The target was a DUF4387 domain-containing protein from Pseudomonadota.

Target sequence: MSTLGEVASHIRSKNAGPFWLTIDVFLPDAASFEKVCAQLSTDEVARRLGAAPASVRRFEIADLAVIKFSLPRPAVQGSVADRDMHGASFALLIGDIELEAG

Starting nanobody, numbered sequentially along its chain: EVQLVESGGGLVQPGGSLRLSCAASGRTISGYIMAWYRQAPGKGRELVAGLSTGGYTDYADSVKGRFTISRDNAKNTLYLQMNSLRPEDTAVYYCAATSAEAWKRSEIPGGEFQYWGQGTLVTVSS

The predicted pose of the binder on its target:
């Protein structure tokens, strides 16, 4: 029983322009990458982010051992996005996801 | 209903260390996502370090290897150990807390922390 944050070497989240968010899950090797690809649910990632599952795109980049998620940011109201100008805090939402064998 | 009070700020020379504390009251912090933010004069507030409920930590690139976030659930206190301080670390440092549920209810992208302290000033100067 391991969490995503324990298995990944790094989880990076950032804004991709004003309307998109990207999250990269870096794995330490190909074996870990294949295991996490099998065990990590995109629906669970969406739930943790508060996003509709259909809005989250997943890309598995085997050559880099990276799983990338891309999703629209909801519409921005005022300047509240100023509190996290780089979108870095989203990694904190998914690092605790438990990876299940199966 | 959660109150956060920062302490430990002060004047320190470059290369020095400080440990910031954030004492919480009202509720235990063990179920909260916690973070330290800072705001330098004339700049926006930026995330310095974050700590998830399950212990995952994340750091701004500018402080990786120098700062360590930690939590003592028995004392209901969040800490930021700051080593190898530089003049560019000069800022008001804020403690922040939120629950995952409050994050999901936010209309605002990037999530918004529900609770904020009043800040503690760190000045790094020779």

Every structure and every effect on binding described here was computed rather than measured.

## Trial 1: Positions 52 and 103

We begin with the binder's Ser52 to Met in CDR2 and Trp103 to Met in CDR3. The predicted verdict was detrimental. Neither this variant nor its parent, the starting design, could be placed reliably on the target, so we had no contacts to explain the difference. The starting design remained the parent.

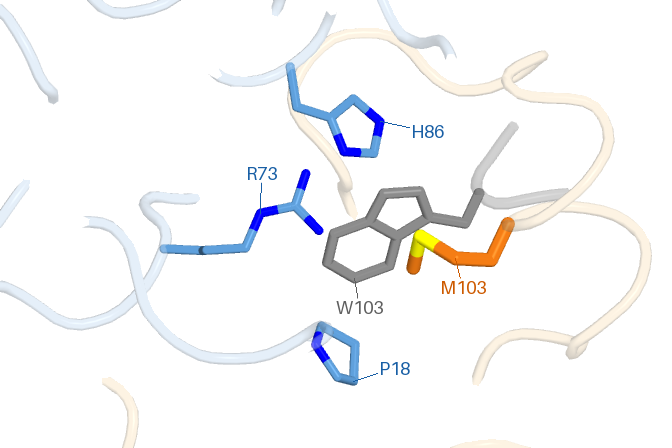
Trp103 to Met, with the old binder laid onto the new pose, showing the old side chain in gray, the new one in orange and target Pro18, Arg73 and His86 in blue. Dashes in these pictures mark polar contacts in a single prediction; the text follows the consensus of the predictions, so the two can differ.

## Trial 2: Positions 103 and 110

The variant with Trp103 to Ile and Gly110 to Ile, both in CDR3, was predicted to bind far more tightly than the parent. A definite pose now emerged, with Ile103 resting against target Leu93, and Ile110 against target Leu49, Pro74, Phe90 and Leu93. Branched hydrocarbon side chains plausibly suited this greasy patch, although we could not divide the credit between them. Both edits were carried forward into a new parent.

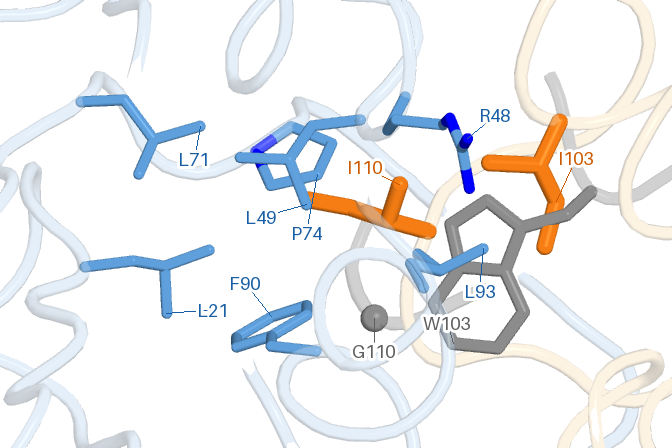
Trp103 to Ile and Gly110 to Ile, with target residues including Leu49, Pro74, Phe90 and Leu93.

## Trial 3: Positions 55 and 58

Next came Gly55 to Ile and Asp58 to Gly in CDR2, probably a neutral change as modelled. Gly55 had grazed target Asp96, whereas Ile55 made a backbone hydrogen bond to it and leaned on target Glu6. Position 58 traded faint contacts with target Ile11, Ala88 and Ala91 for one with Leu92. Nearby, binder Tyr56 gained a backbone hydrogen bond to target Asp96, while binder Thr53 lost its bond to that residue. Gains and losses may have cancelled, and the parent stayed.

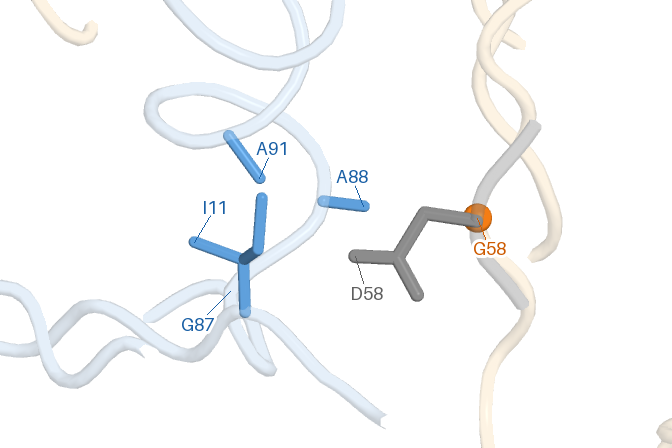
Asp58 to Gly, with target Ile11, Gly87, Ala88 and Ala91.

## Trial 4: Positions 50 and 56

Here the binder's Gly50 to Glu and Tyr56 to Leu, both in CDR2, lowered predicted binding sharply. In the parent, Gly50 just reached target Leu92, and Tyr56 lay against target Gly5, Ile11, Ala91, Leu92 and Gly95. The variant had no dependable pose. A charge beside a hydrophobic residue could have been costly, and so could the loss of a broad aromatic ring. Neither edit was kept.

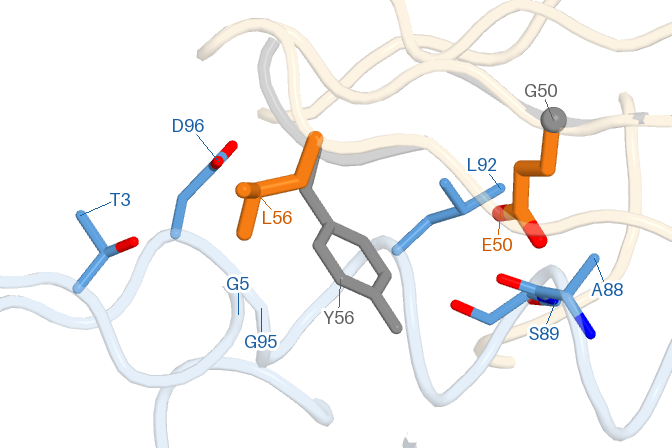
Gly50 to Glu and Tyr56 to Leu, laid onto the parent's pose, with target residues including Gly5, Leu92 and Gly95.

## Trial 5: Positions 98 and 104

By the prediction, Thr98 to Ile and Lys104 to Leu in CDR3 appeared to compromise binding. Position 98 had no lasting target contact in either form. Lys104 had rested on target Arg47, close to the like charge of Arg48, and Leu104 settled against Arg48 instead. You might have expected removing that repulsion to help, so the contacts did not readily explain the result. The parent was retained.

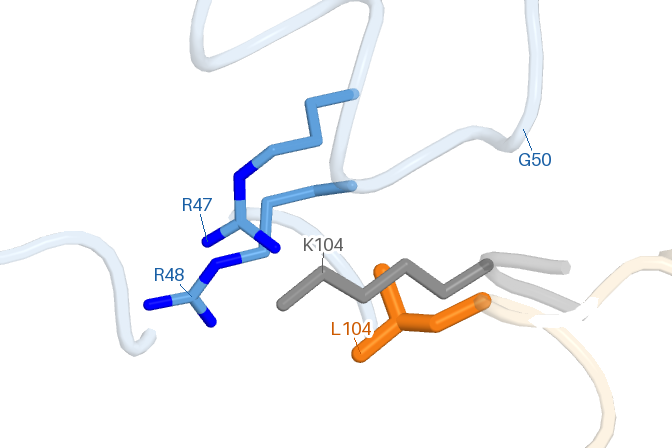
Lys104 to Leu, with target Arg47, Arg48 and Gly50.

## Trial 6: Positions 56 and 113

For Tyr56 to Leu in CDR2 with Phe113 to Val in CDR3, the computed verdict was strongly detrimental. Leu56 still met target Gly5, Leu92 and Gly95, but lost the tyrosine's packing against Ile11 and Ala91. That suggested leucine was too small to cover the site. Position 113 had no consistent target contact before or after, though its edit might have disturbed the binder's own loop. Both edits were dropped.

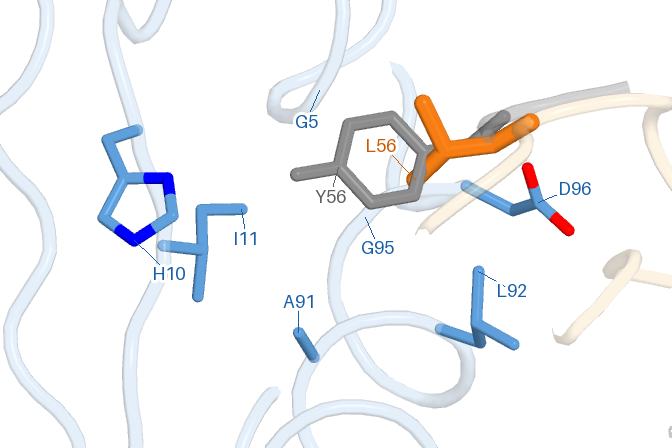
Tyr56 to Leu, with target residues including Gly5, Ile11, Ala91, Leu92 and Gly95.

## Trial 7: Positions 50 and 56

The binder with Gly50 to Trp and Tyr56 to Asn was predicted to bind far less tightly than the parent. It found no convincing placement, so we can only reason from the parent's contacts. Tryptophan may have crowded target Leu92, while a short, polar asparagine would hardly have replaced the tyrosine's broad packing. The parent stood.

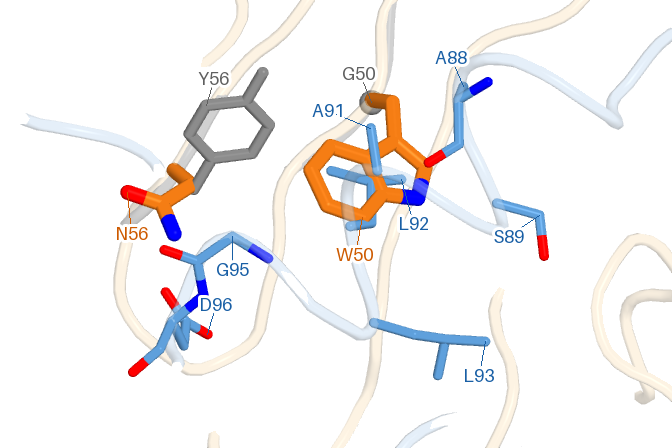
Gly50 to Trp and Tyr56 to Asn, laid onto the parent's pose, with target residues including Ala91, Leu92 and Gly95.

## Trial 8: Positions 56 and 110

Tyr56 to Gly with Ile110 to Gly probably made a much worse binder, according to the model. These edits stripped away two side chains that had covered separate patches, one around target Ile11 and Leu92, the other around target Pro74 and Phe90. No reliable pose remained, plausibly because so much nonpolar contact was gone and glycine loosened both loops. Neither edit went forward.

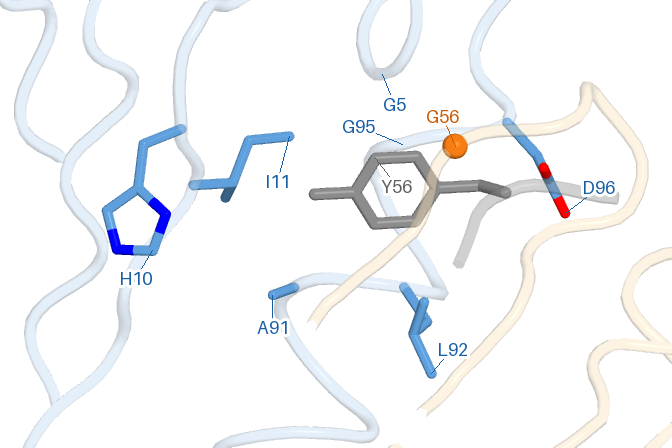
Tyr56 to Gly, with target residues including Gly5, Ile11, Ala91 and Leu92.

## Trial 9: Positions 106 and 111

Here Ser106 to Asp and Gly111 to His, both in CDR3, lowered computed binding. Ser106 had hydrogen-bonded to the backbone of target Gly50, which Asp106 merely brushed. Position 111 exchanged light contacts with target Ser89 and Phe90 for packing against Ala75, and binder Thr53 gained a backbone hydrogen bond to target Asp96. A charged aspartate side chain cannot donate a hydrogen bond as serine can, which may have outweighed those gains, though histidine's bulk could also have mattered. The parent was unchanged.

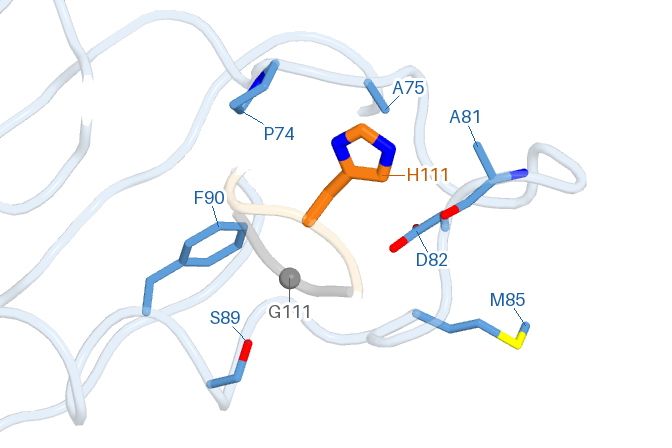
Gly111 to His, with target residues including Pro74, Ala75, Ser89 and Phe90.

## Trial 10: Positions 50 and 56

In the calculation, the binder's Gly50 to Val and Tyr56 to Gln appeared to compromise binding severely. The variant could not be positioned with confidence. Even valine may have been too large beside target Leu92, and glutamine offered a flexible, polar chain where a flat ring had met a mostly nonpolar surface. Both edits were set aside.

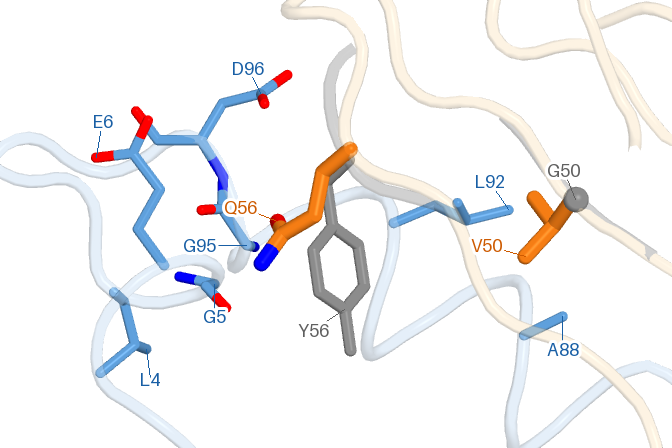
Gly50 to Val and Tyr56 to Gln, laid onto the parent's pose, with target residues including Gly5, Leu92 and Gly95.

## Trial 11: Positions 33 and 56

Ile33 to Tyr in CDR1 was paired with Tyr56 to Gln in CDR2, and the predicted verdict was heavily detrimental. Ile33 had sat against Leu92 and Leu93 on a target helix, so both edits altered side chains that met Leu92. With no trustworthy pose to inspect, crowding at position 33 and lost ring packing at 56 remained possible causes. The parent held its place.

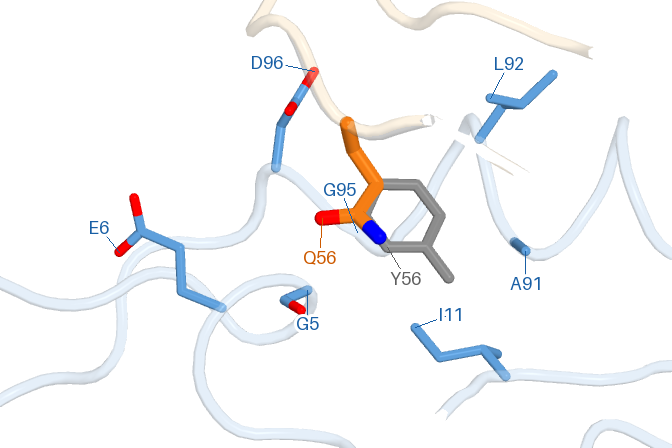
Tyr56 to Gln, laid onto the parent's pose, with target residues including Gly5, Ile11, Ala91 and Leu92.

## Trial 12: Positions 50 and 54

The binder's Gly50 to Val and Gly54 to Ala, both in CDR2, probably gave a far weaker binder as computed. Notice that the pose became uncertain even with Tyr56 intact. Gly54 had made a backbone hydrogen bond to target Asp96, and Gly50 had skimmed target Leu92. At least one position seemed to need glycine's small size or backbone freedom. Both glycines stayed.

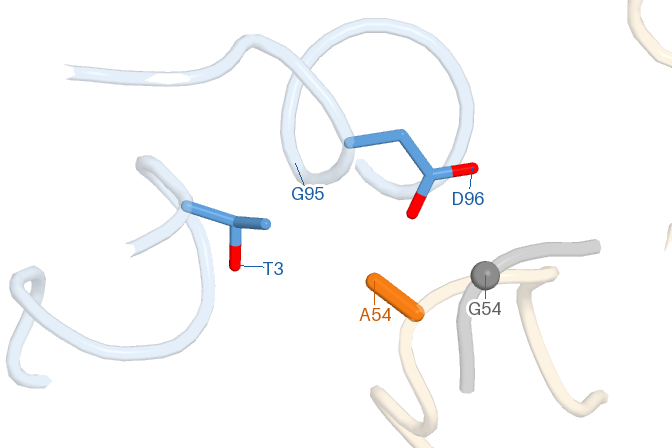
Gly54 to Ala, with target Thr3, Gly95 and Asp96.

## Trial 13: Positions 51 and 112

Here Leu51 to Gln in CDR2 and Glu112 to Leu in CDR3 raised predicted binding. The edited residues' own contacts explained little: position 51 only grazed target Leu92 before and after, and position 112 lost a faint contact with target Val76.

The pose shifted, however. In the binder's framework, Tyr37 gained a hydrogen bond to target Ser89, and Arg45 came to lie against target Arg83 despite their like charges. Binder Ile33 and Ser52 stopped packing against target Leu92. The benefit may have come from this reseating, and both edits were carried into the new parent.

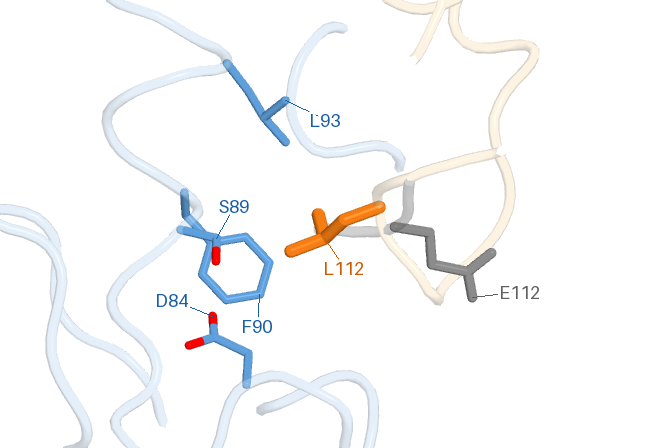
Glu112 to Leu, with the old binder laid onto the new pose, beside target Asp84, Ser89, Phe90 and Leu93.

## Trial 14: Positions 50 and 56

By the prediction, the binder's Gly50 to Met and Tyr56 to Met appeared to weaken binding greatly. In this parent, Tyr56 had kept its packing and also hydrogen-bonded to the backbone of target Ile11. Methionine is hydrophobic but has neither ring nor hydroxyl, and at position 50 it may have crowded target Leu92. No clear pose was available to check either idea, and the edits were discarded.

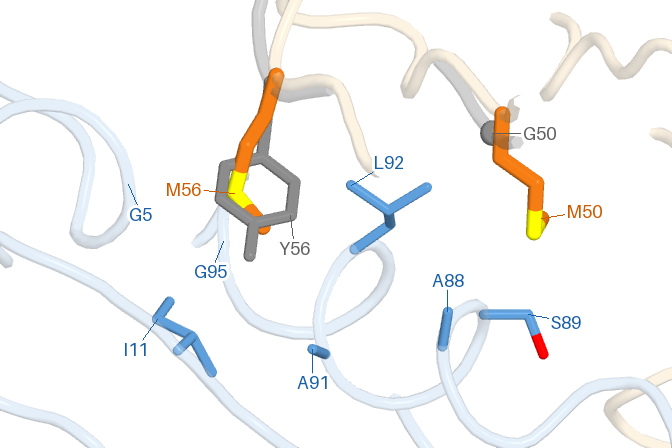
Gly50 to Met and Tyr56 to Met, with target residues including Gly5, Ile11, Ala91 and Leu92.

## Trial 15: Positions 52 and 56

For Ser52 to Tyr and Tyr56 to Asp in CDR2, the modelled verdict was severely detrimental. Ser52 had hydrogen-bonded to target Asp96, an arrangement a much longer side chain would struggle to preserve. Asp56 would have brought negative charge to a nonpolar patch near that same target aspartate. These remained inferences, since the variant had no settled pose. The parent was kept.

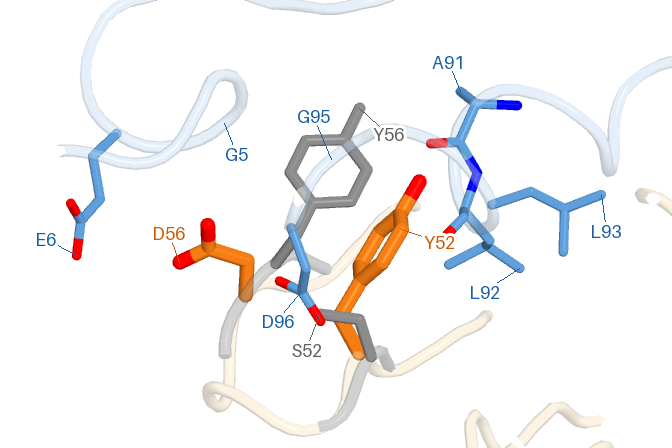
Ser52 to Tyr and Tyr56 to Asp, laid onto the parent's pose, with target residues including Leu92, Gly95 and Asp96.

## Trial 16: Positions 33 and 105

The variant with Ile33 to Gln in CDR1 and Arg105 to Ala in CDR3 was predicted to bind far less tightly than the parent. Position 33 moved from target Leu93 to Leu92, and position 105 lost a glancing contact with target Arg47.

As the pose shifted, binder Leu47, Lys64 and Leu112 gained contacts with target Ser89, His10 and Val76, respectively. But binder Tyr37 lost its hydrogen bond to target Ser89, and target Met85 lost both its backbone bond with binder Arg45 and its packing with binder Glu46. Those framework losses may have dominated. Neither edit was adopted.

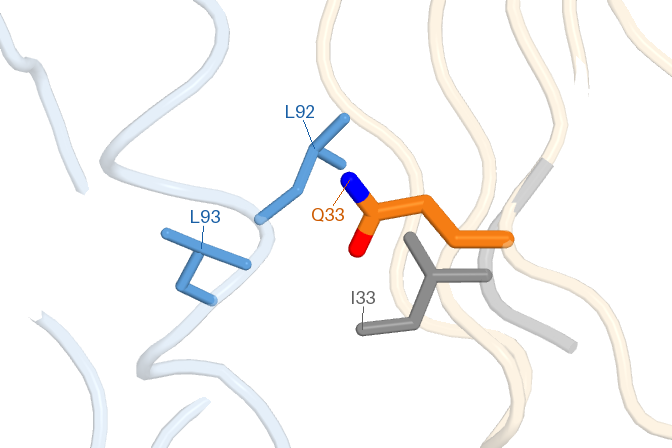
Ile33 to Gln, with target Leu92 and Leu93.

## What the predictions favored

The best design overall was the variant from trial 13, which carried Leu51 to Gln, Trp103 to Ile, Gly110 to Ile and Glu112 to Leu. Its predicted binding was far better than the starting design's, with moderate confidence in the interface.

Its sequence: EVQLVESGGGLVQPGGSLRLSCAASGRTISGYIMAWYRQAPGKGRELVAGQSTGGYTDYADSVKGRFTISRDNAKNTLYLQMNSLRPEDTAVYYCAATSAEAIKRSEIPIGLFQYWGQGTLVTVSS

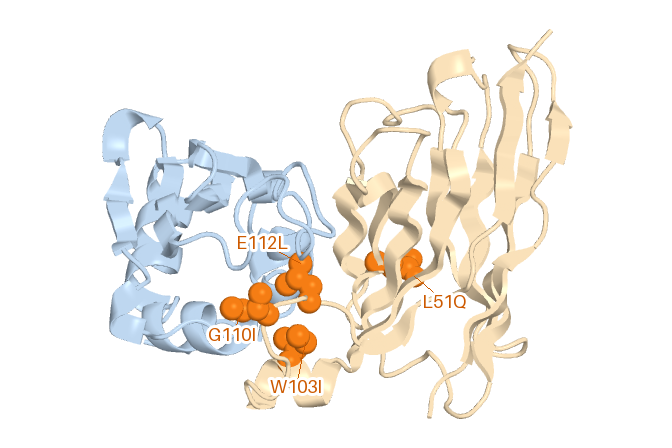
The whole final complex, with the target in pale blue, the binder in pale orange and the side chains that differ from the start as orange spheres.

So what did this target want from a binder? The predictions favored branched hydrophobic side chains in CDR3, with Ile103 against target Arg48 and Leu93 and Ile110 against target Pro74, joined by CDR1's Ile33 at Leu93. Binder Lys104 and Ser106 added hydrogen bonds to target Arg47.

In CDR2, they favored Tyr56, whose ring spanned the surface around target Ile11 and Leu92, along with glycine at 50 and the small Ser52, Thr53 and Gly54, all three hydrogen-bonded to target Asp96. The framework contributed too, through Tyr37 at target Ser89, Arg45 and Glu46 around target Met85, and Leu47 at target Ala88 and Leu92. Gln51 and Leu112 were favored as a pair, apparently for an indirect effect.

The predictions argued against replacing the binder's Tyr56, adding bulk at 50, 52 or 54, and putting a larger or more polar residue at 33. Because every trial paired two edits, each of these single-position lessons remained an inference.